A tryptophan, paired with a second in the same loop, was the most distinctive residue of the site on this target, a bacterial TIGR04076 family protein. The binder was a 121-residue nanobody, and numbering ran sequentially along each chain. All structures and binding outcomes here were computed rather than measured.

Target sequence: MAKDPGIGYRVMATIIGAKGTCSAGHEVGESFEISCHNSGGLCGFFYHDIFPSLSTFQFGGSLPWWEGDTISLQCPDSDNLVTLKLERSERK

Starting nanobody: QVQLVESGGGLVQAGGSLRLSCTASGYTENIVLMAWYRQAPGKERELVAAILSGGATNYADSVKGRFTISRDNTKNTVSLQMDSLKPEDTAVYYCNALKKLPFGRDLEEFWGQGTQVTVSS

In the starting model, the nanobody's CDR3 lay against the target's W65/W66 loop, its S72–Q74 strand and the helical residues D49 and S53. CDR2 covered target A18, K19 and V28, while CDR1 reached target Q74 and T83. Each design placed replacements in the parent sequence, meaning the best nanobody so far, and was compared with it.

The predicted annotation for N58→D/R105→P/L107→F was strongly affinity-reducing. In the parent sequence, N58, R105 and L107 hydrogen-bonded to the target backbone at A18, Q74 and S72, respectively; the variant could not be placed reliably. Proline lacks a backbone NH and may have disturbed the pairing with the strand, but the three effects could not be separated.

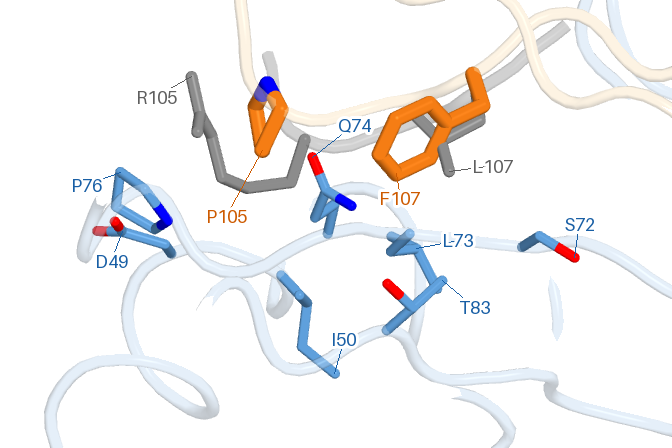
R105→P/L107→F on the parent's pose near target D49, S72 and Q74, with old side chains gray, new ones orange and target residues blue. Dashes in these pictures mark polar contacts in a single prediction; the text follows the consensus of the predictions, so the two can differ.

L107→I was flagged for a possible large loss of affinity. Leucine had rested along target S72, L73 and Q74, and its isomer yielded no dependable complex. Isoleucine branches right beside the backbone, which may have crowded the main-chain hydrogen bond to target S72.

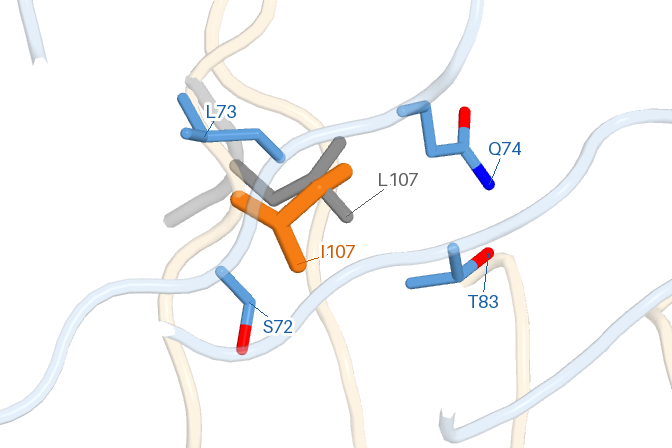
L107→I beside target S72, L73 and Q74.

With L33→Q/D106→E/E108→R, the nanobody was predicted to bind more tightly, and this design became the parent sequence. In CDR1, Q33 kept leucine's contact with target T83 and added hydrogen bonds to that residue and the backbone of target I16. In CDR3, E106 retained aspartate's hydrogen bonds to target S53, W65 and W66, while its longer side chain shifted its packing from W65 to S53, W66 and L73.

Binder R108 only grazed target W65 and E67, where glutamate had made no lasting contact, and binder R105 gained a salt bridge to target D49 while leaving I50. The changes at 33 and 106 offered plausible explanations, although neither was tested alone.

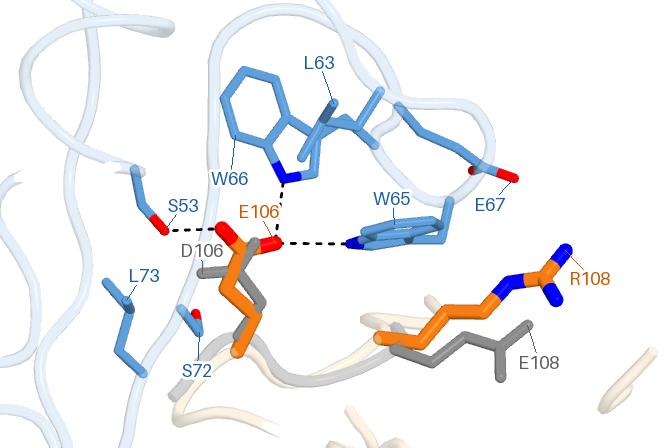
D106→E/E108→R near target S53, W65, W66 and E67.

The model said L107→Q left the interface about as strong as before. Glutamine kept the backbone pairing with target S72 and added a hydrogen bond to the L73 backbone, but gave up packing against S72 and Q74. Nearby, binder E106 gained contact with target I71, and binder R105 lost target P76. Gains and losses may have cancelled, and leucine stayed.

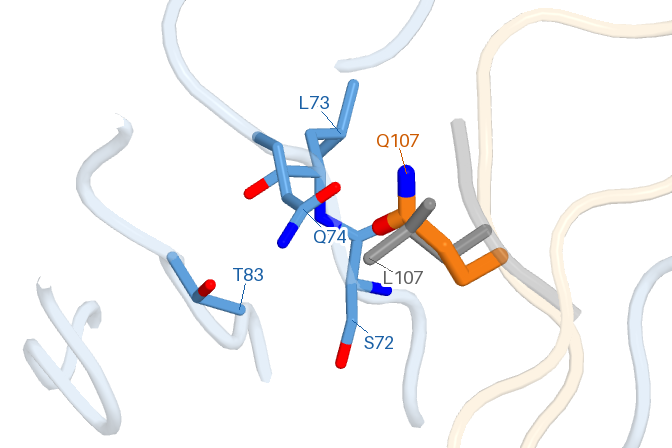
L107→Q alongside target S72, L73 and Q74.

For N58→F, the computed verdict was strongly destabilizing for binding. This CDR2 asparagine had nestled against target G17, A18 and V28 while hydrogen-bonding to the A18 backbone. Phenylalanine is larger and has no polar group to offer, which could explain why no convincing bound arrangement emerged.

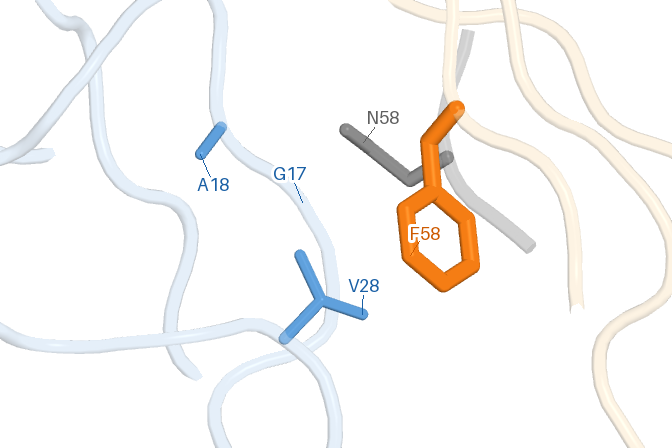
N58→F facing target G17, A18 and V28.

With R105→T, the modelled association seemed to hold. Threonine lost the salt bridge to target D49 but preserved the packing against L73 and P76 and the backbone bond with Q74. This suggested that the charge was dispensable, although the parent sequence kept arginine.

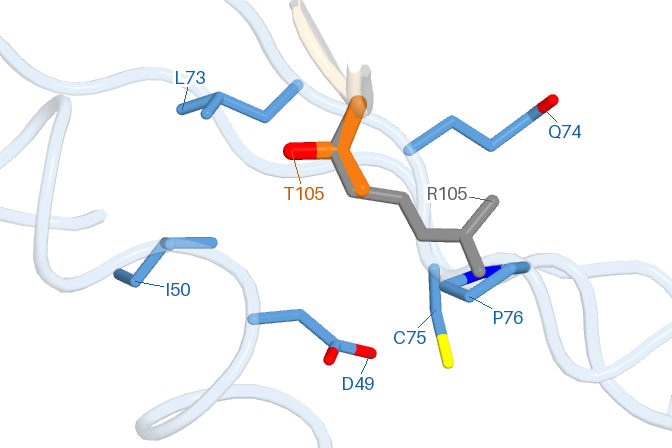
R105→T among target D49, L73, Q74 and P76.

E109→Y was annotated as sharply reducing predicted affinity. The CDR3 glutamate had only brushed target E67, T70 and S72, yet the tyrosine design had no trustworthy placement. Such light contacts did not explain so large a loss.

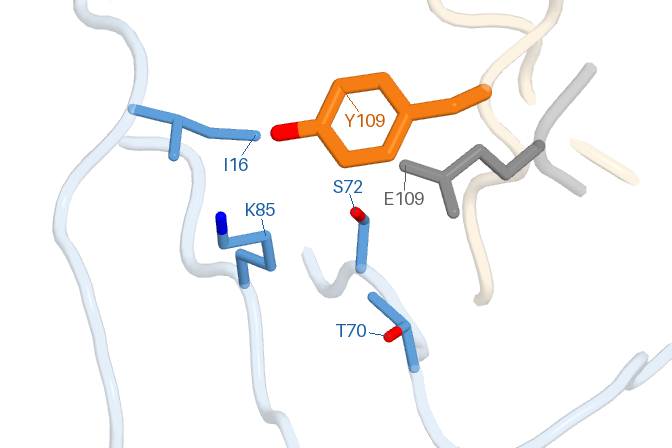
E109→Y near target I16, T70, S72 and K85.

The flag on N58→W was a possible severe affinity loss. The model could not settle on a complex once asparagine's hydrogen bond to target A18 was removed. As with phenylalanine, the ring was probably too bulky for the space beside target G17 and V28.

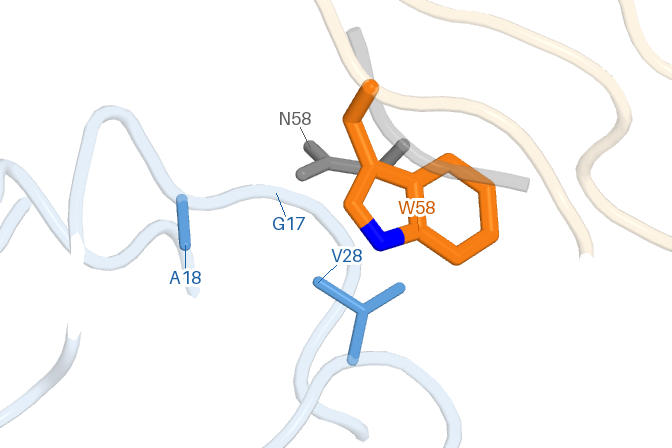
N58→W beside target G17, A18 and V28.

Once R105→Y/E106→Y/E109→S was introduced, the nanobody was expected to bind far more loosely. The design removed the salt bridge to target D49 and the carboxylate that engaged S53, W65 and W66, and its binding geometry was uncertain. Since threonine had been tolerated at binder position 105, the loss of E106 was a reasonable but unproven suspect.

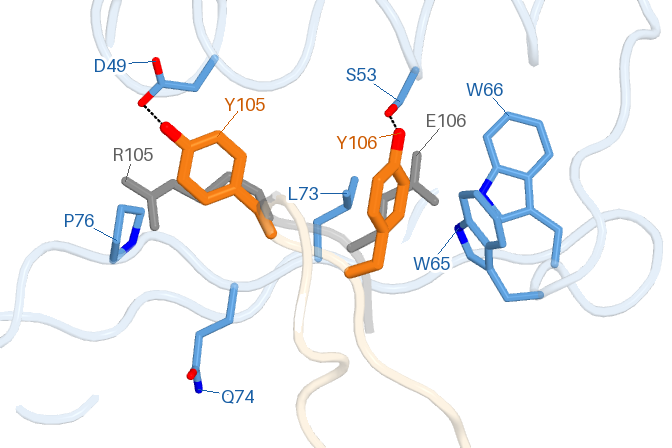
R105→Y/E106→Y near target D49, S53, W65 and W66.

According to the model, N58→Q greatly weakened the interface. Glutamine preserved the amide and added just one methylene, yet no reliable complex resulted. The fit against target G17, A18 and V28 apparently depended on asparagine's length as well as its polarity.

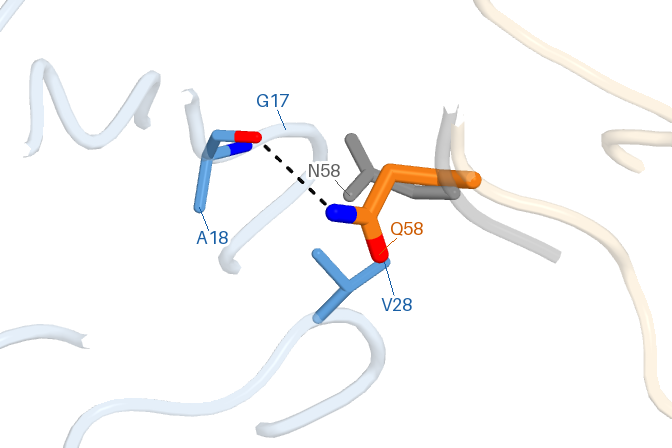
N58→Q next to target G17, A18 and V28.

The change M34→E received a predicted verdict of stabilizing for binding and entered the parent sequence. Neither methionine nor glutamate at this CDR1 position made a persistent contact with the target, so direct contacts did not account for the gain. An indirect effect on the nanobody's loops was possible.

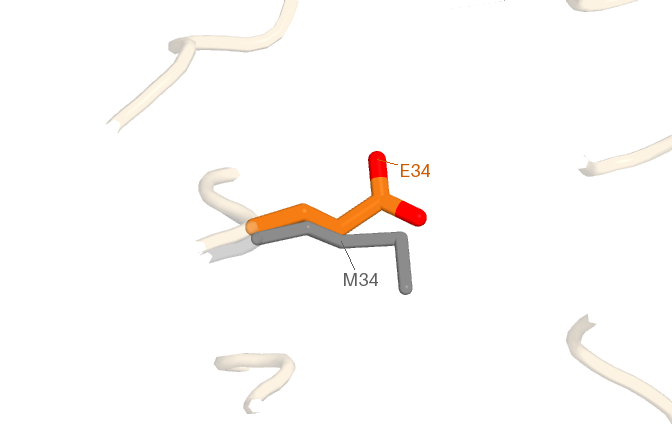
M34→E, with no target residue close enough to draw.

With L107→F alone, predicted association appeared unchanged, and the replacement was not carried forward. Phenylalanine reproduced leucine's backbone bond to target S72 and its packing along S72–Q74. Binder R105 lost its backbone pairing with target Q74 and its contact with P76, while binder E106 picked up target I71. This tolerance hinted that the first design had suffered from its other replacements, though the parent sequence had changed since.

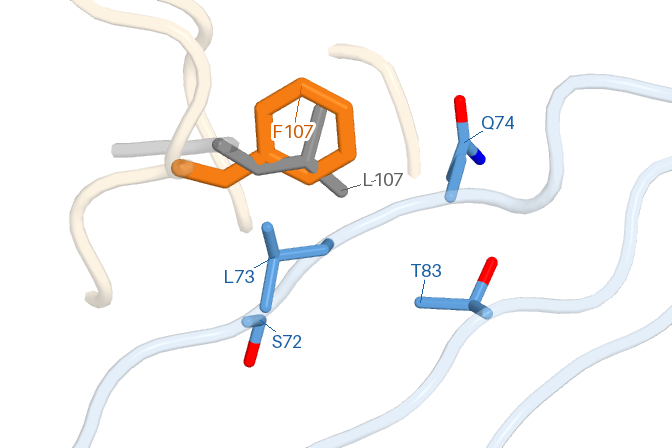
L107→F against target S72, L73 and Q74.

The computed annotation for R105→F/E106→I/L107→F was heavily affinity-reducing. These CDR3 residues had spanned the target's helix, tryptophan loop and strand, and the all-hydrophobic version found no clear binding mode. Isoleucine could not supply glutamate's side-chain hydrogen bonds, a likely cost that this design did not isolate.

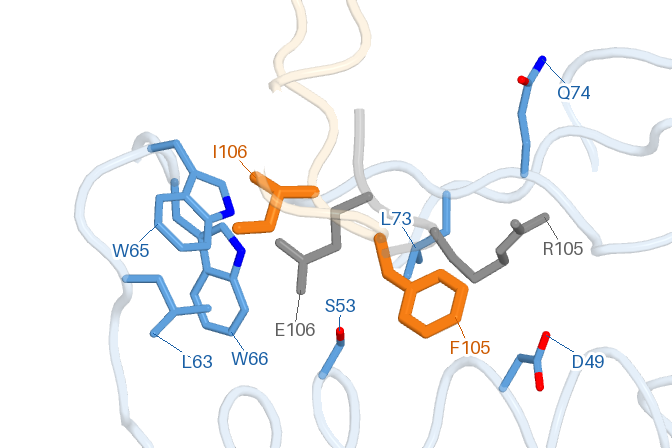
R105→F/E106→I on the parent's pose, near target D49, S53, W65 and W66.

N58→Y/E106→M/E109→Y drew a flag for a possible major drop in affinity. In the parent sequence, N58 hydrogen-bonded to target A18, E106 to target S53 and both tryptophans, and E109 by now to target S72. The variant's position could not be resolved. E109→Y and aromatics at 58 had already fared badly alone, so several causes were plausible.

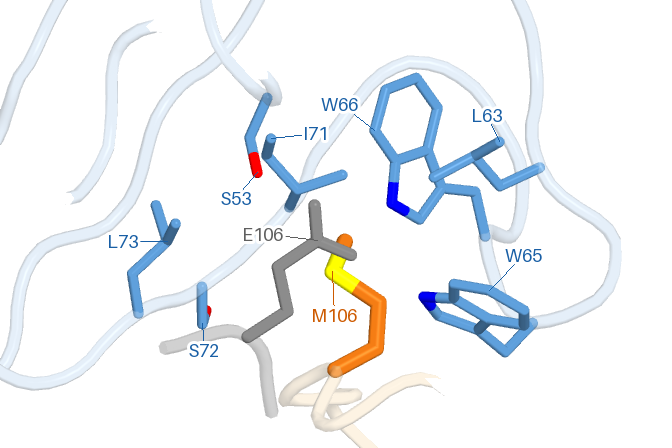
E106→M on the parent's pose, beside target S53, W65 and W66.

Carrying A56→G, the nanobody was predicted to bind much as before. Removing this CDR2 methyl group reduced packing against target K19 to a glancing touch on A18 and K19, while binder L52 gained contact with target G17. The methyl seemed to matter little, and the parent sequence stayed as it was.

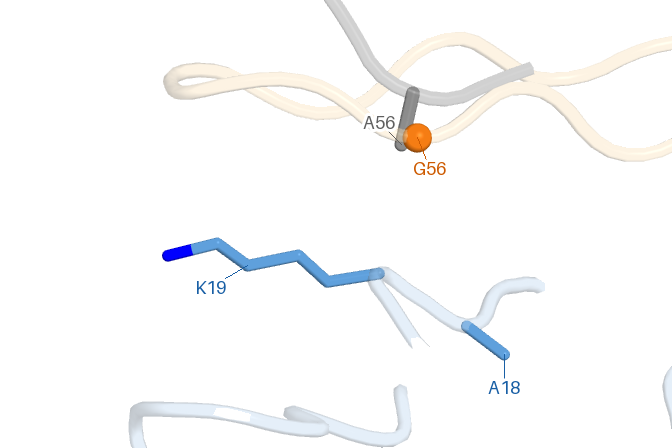
A56→G beside target A18 and K19.

The model indicated that E106→N weakened the interface. Asparagine still hydrogen-bonded to target S53 and W66, but lost the bond to W65 and glutamate's packing against S53, W66 and L73. A shorter, neutral amide apparently satisfied this pocket less fully than a carboxylate did.

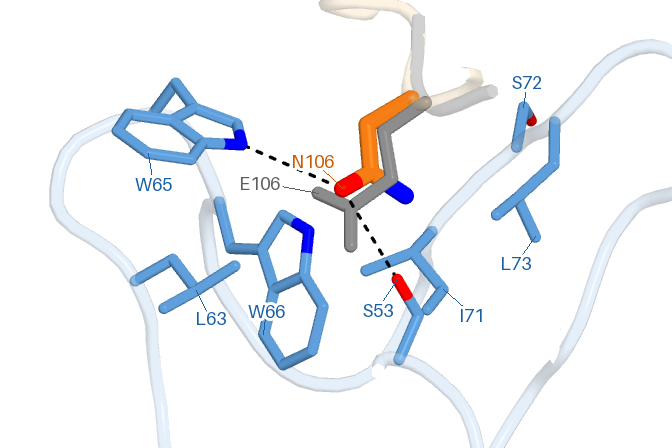
E106→N among target S53, W65, W66 and L73.

For A50→I, the modelled verdict was severely destabilizing for binding. The CDR2 alanine had sat just within reach of target I16, and isoleucine left the complex poorly defined. The larger, branched side chain may have met too little room; a light contact need not mean a cavity to fill.

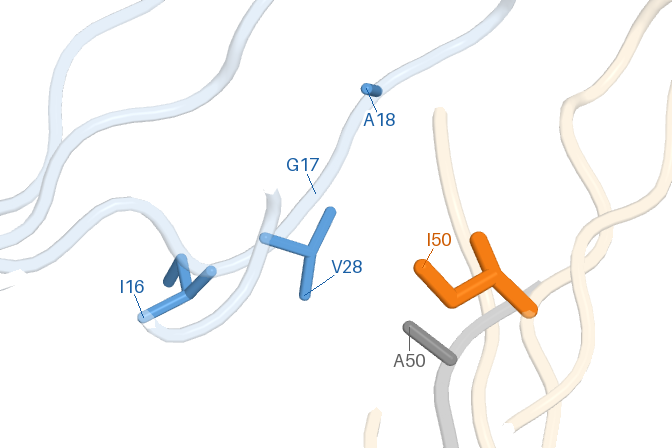
A50→I near target I16, G17, A18 and V28.

With Q33→H/A56→S/E106→I, predicted association seemed to deteriorate sharply. The design altered the residues that had hydrogen-bonded to target I16 and T83, leaned on K19 and engaged the tryptophan loop, and no credible pose remained. Losing the glutamate again was a plausible contributor, but the other replacements could not be excluded.

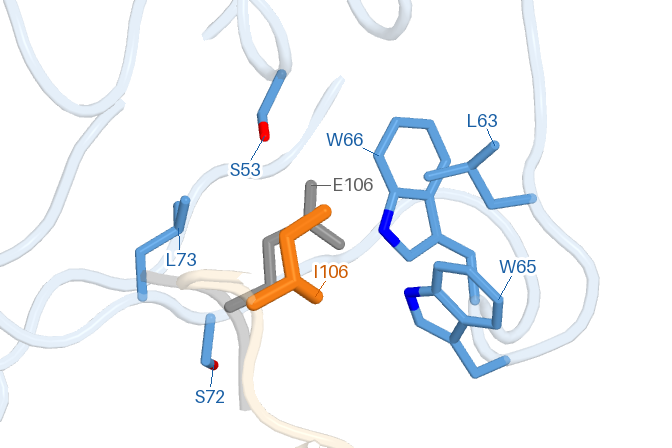
E106→I facing target S53, W65 and W66.

The predicted annotation for G104→I was strongly affinity-enhancing, and the replacement was kept. The CDR3 glycine had made no stable target contact, whereas isoleucine packed against target W65, which binder L101 released. Binder E106 gained target I71, while binder R105 left target P76 and exchanged its backbone pairing with Q74 for another hydrogen bond to that backbone. Covering the indole with a hydrophobic side chain probably helped, and replacing glycine may also have stiffened the loop.

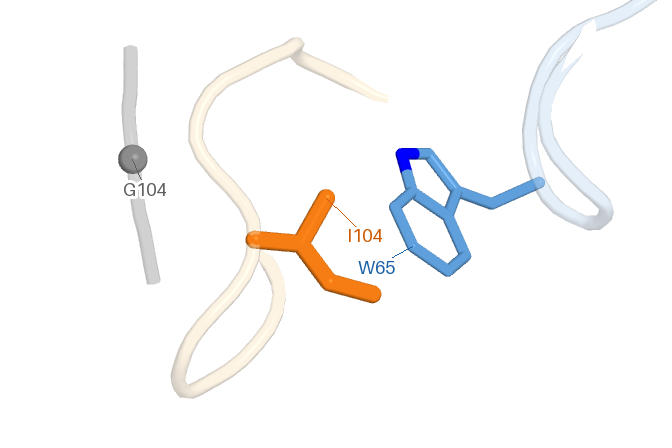
G104→I beside target W65, with the earlier binder laid onto the new pose.

That design was the best overall, carrying L33→Q/M34→E/G104→I/D106→E/E108→R. It was predicted to bind far better than the starting nanobody, with a confidently modelled interface.

Final nanobody: QVQLVESGGGLVQAGGSLRLSCTASGYTENIVQEAWYRQAPGKERELVAAILSGGATNYADSVKGRFTISRDNTKNTVSLQMDSLKPEDTAVYYCNALKKLPFIRELREFWGQGTQVTVSS

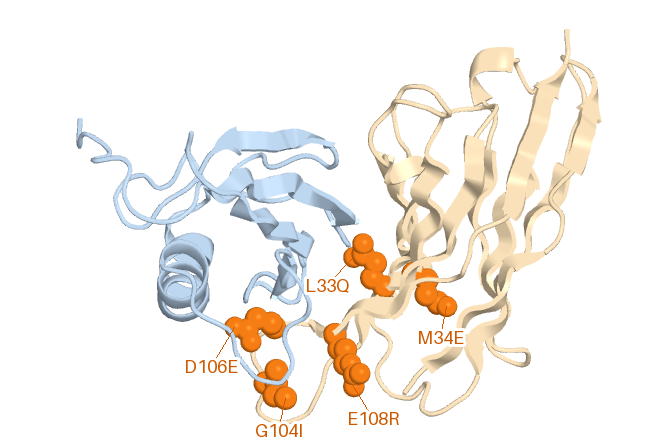
The whole final complex, with the target pale blue, the binder pale orange and side chains that differ from the start as orange spheres.

Taken together, the predictions favored a binder that met the target's tryptophan loop with a hydrophobic side chain at 104 and a carboxylate at 106, hydrogen-bonded to target S53, W65 and W66. Along the target strand, they favored hydrogen bonds from binder 105 and 107 to the Q74 and S72 backbone, with some freedom of side chain: arginine or threonine at 105, and leucine, glutamine or phenylalanine at 107. Near target I16–A18, they favored asparagine at binder 58 and a small residue at 50. Glutamine at 33 added hydrogen bonds as part of a favorable combination, and glutamate at 34 helped for unclear reasons. The replacements to avoid, on these predictions, were larger residues at 58, isoleucine at 50 or 107, tyrosine at 109 and those that removed the carboxylate at 106.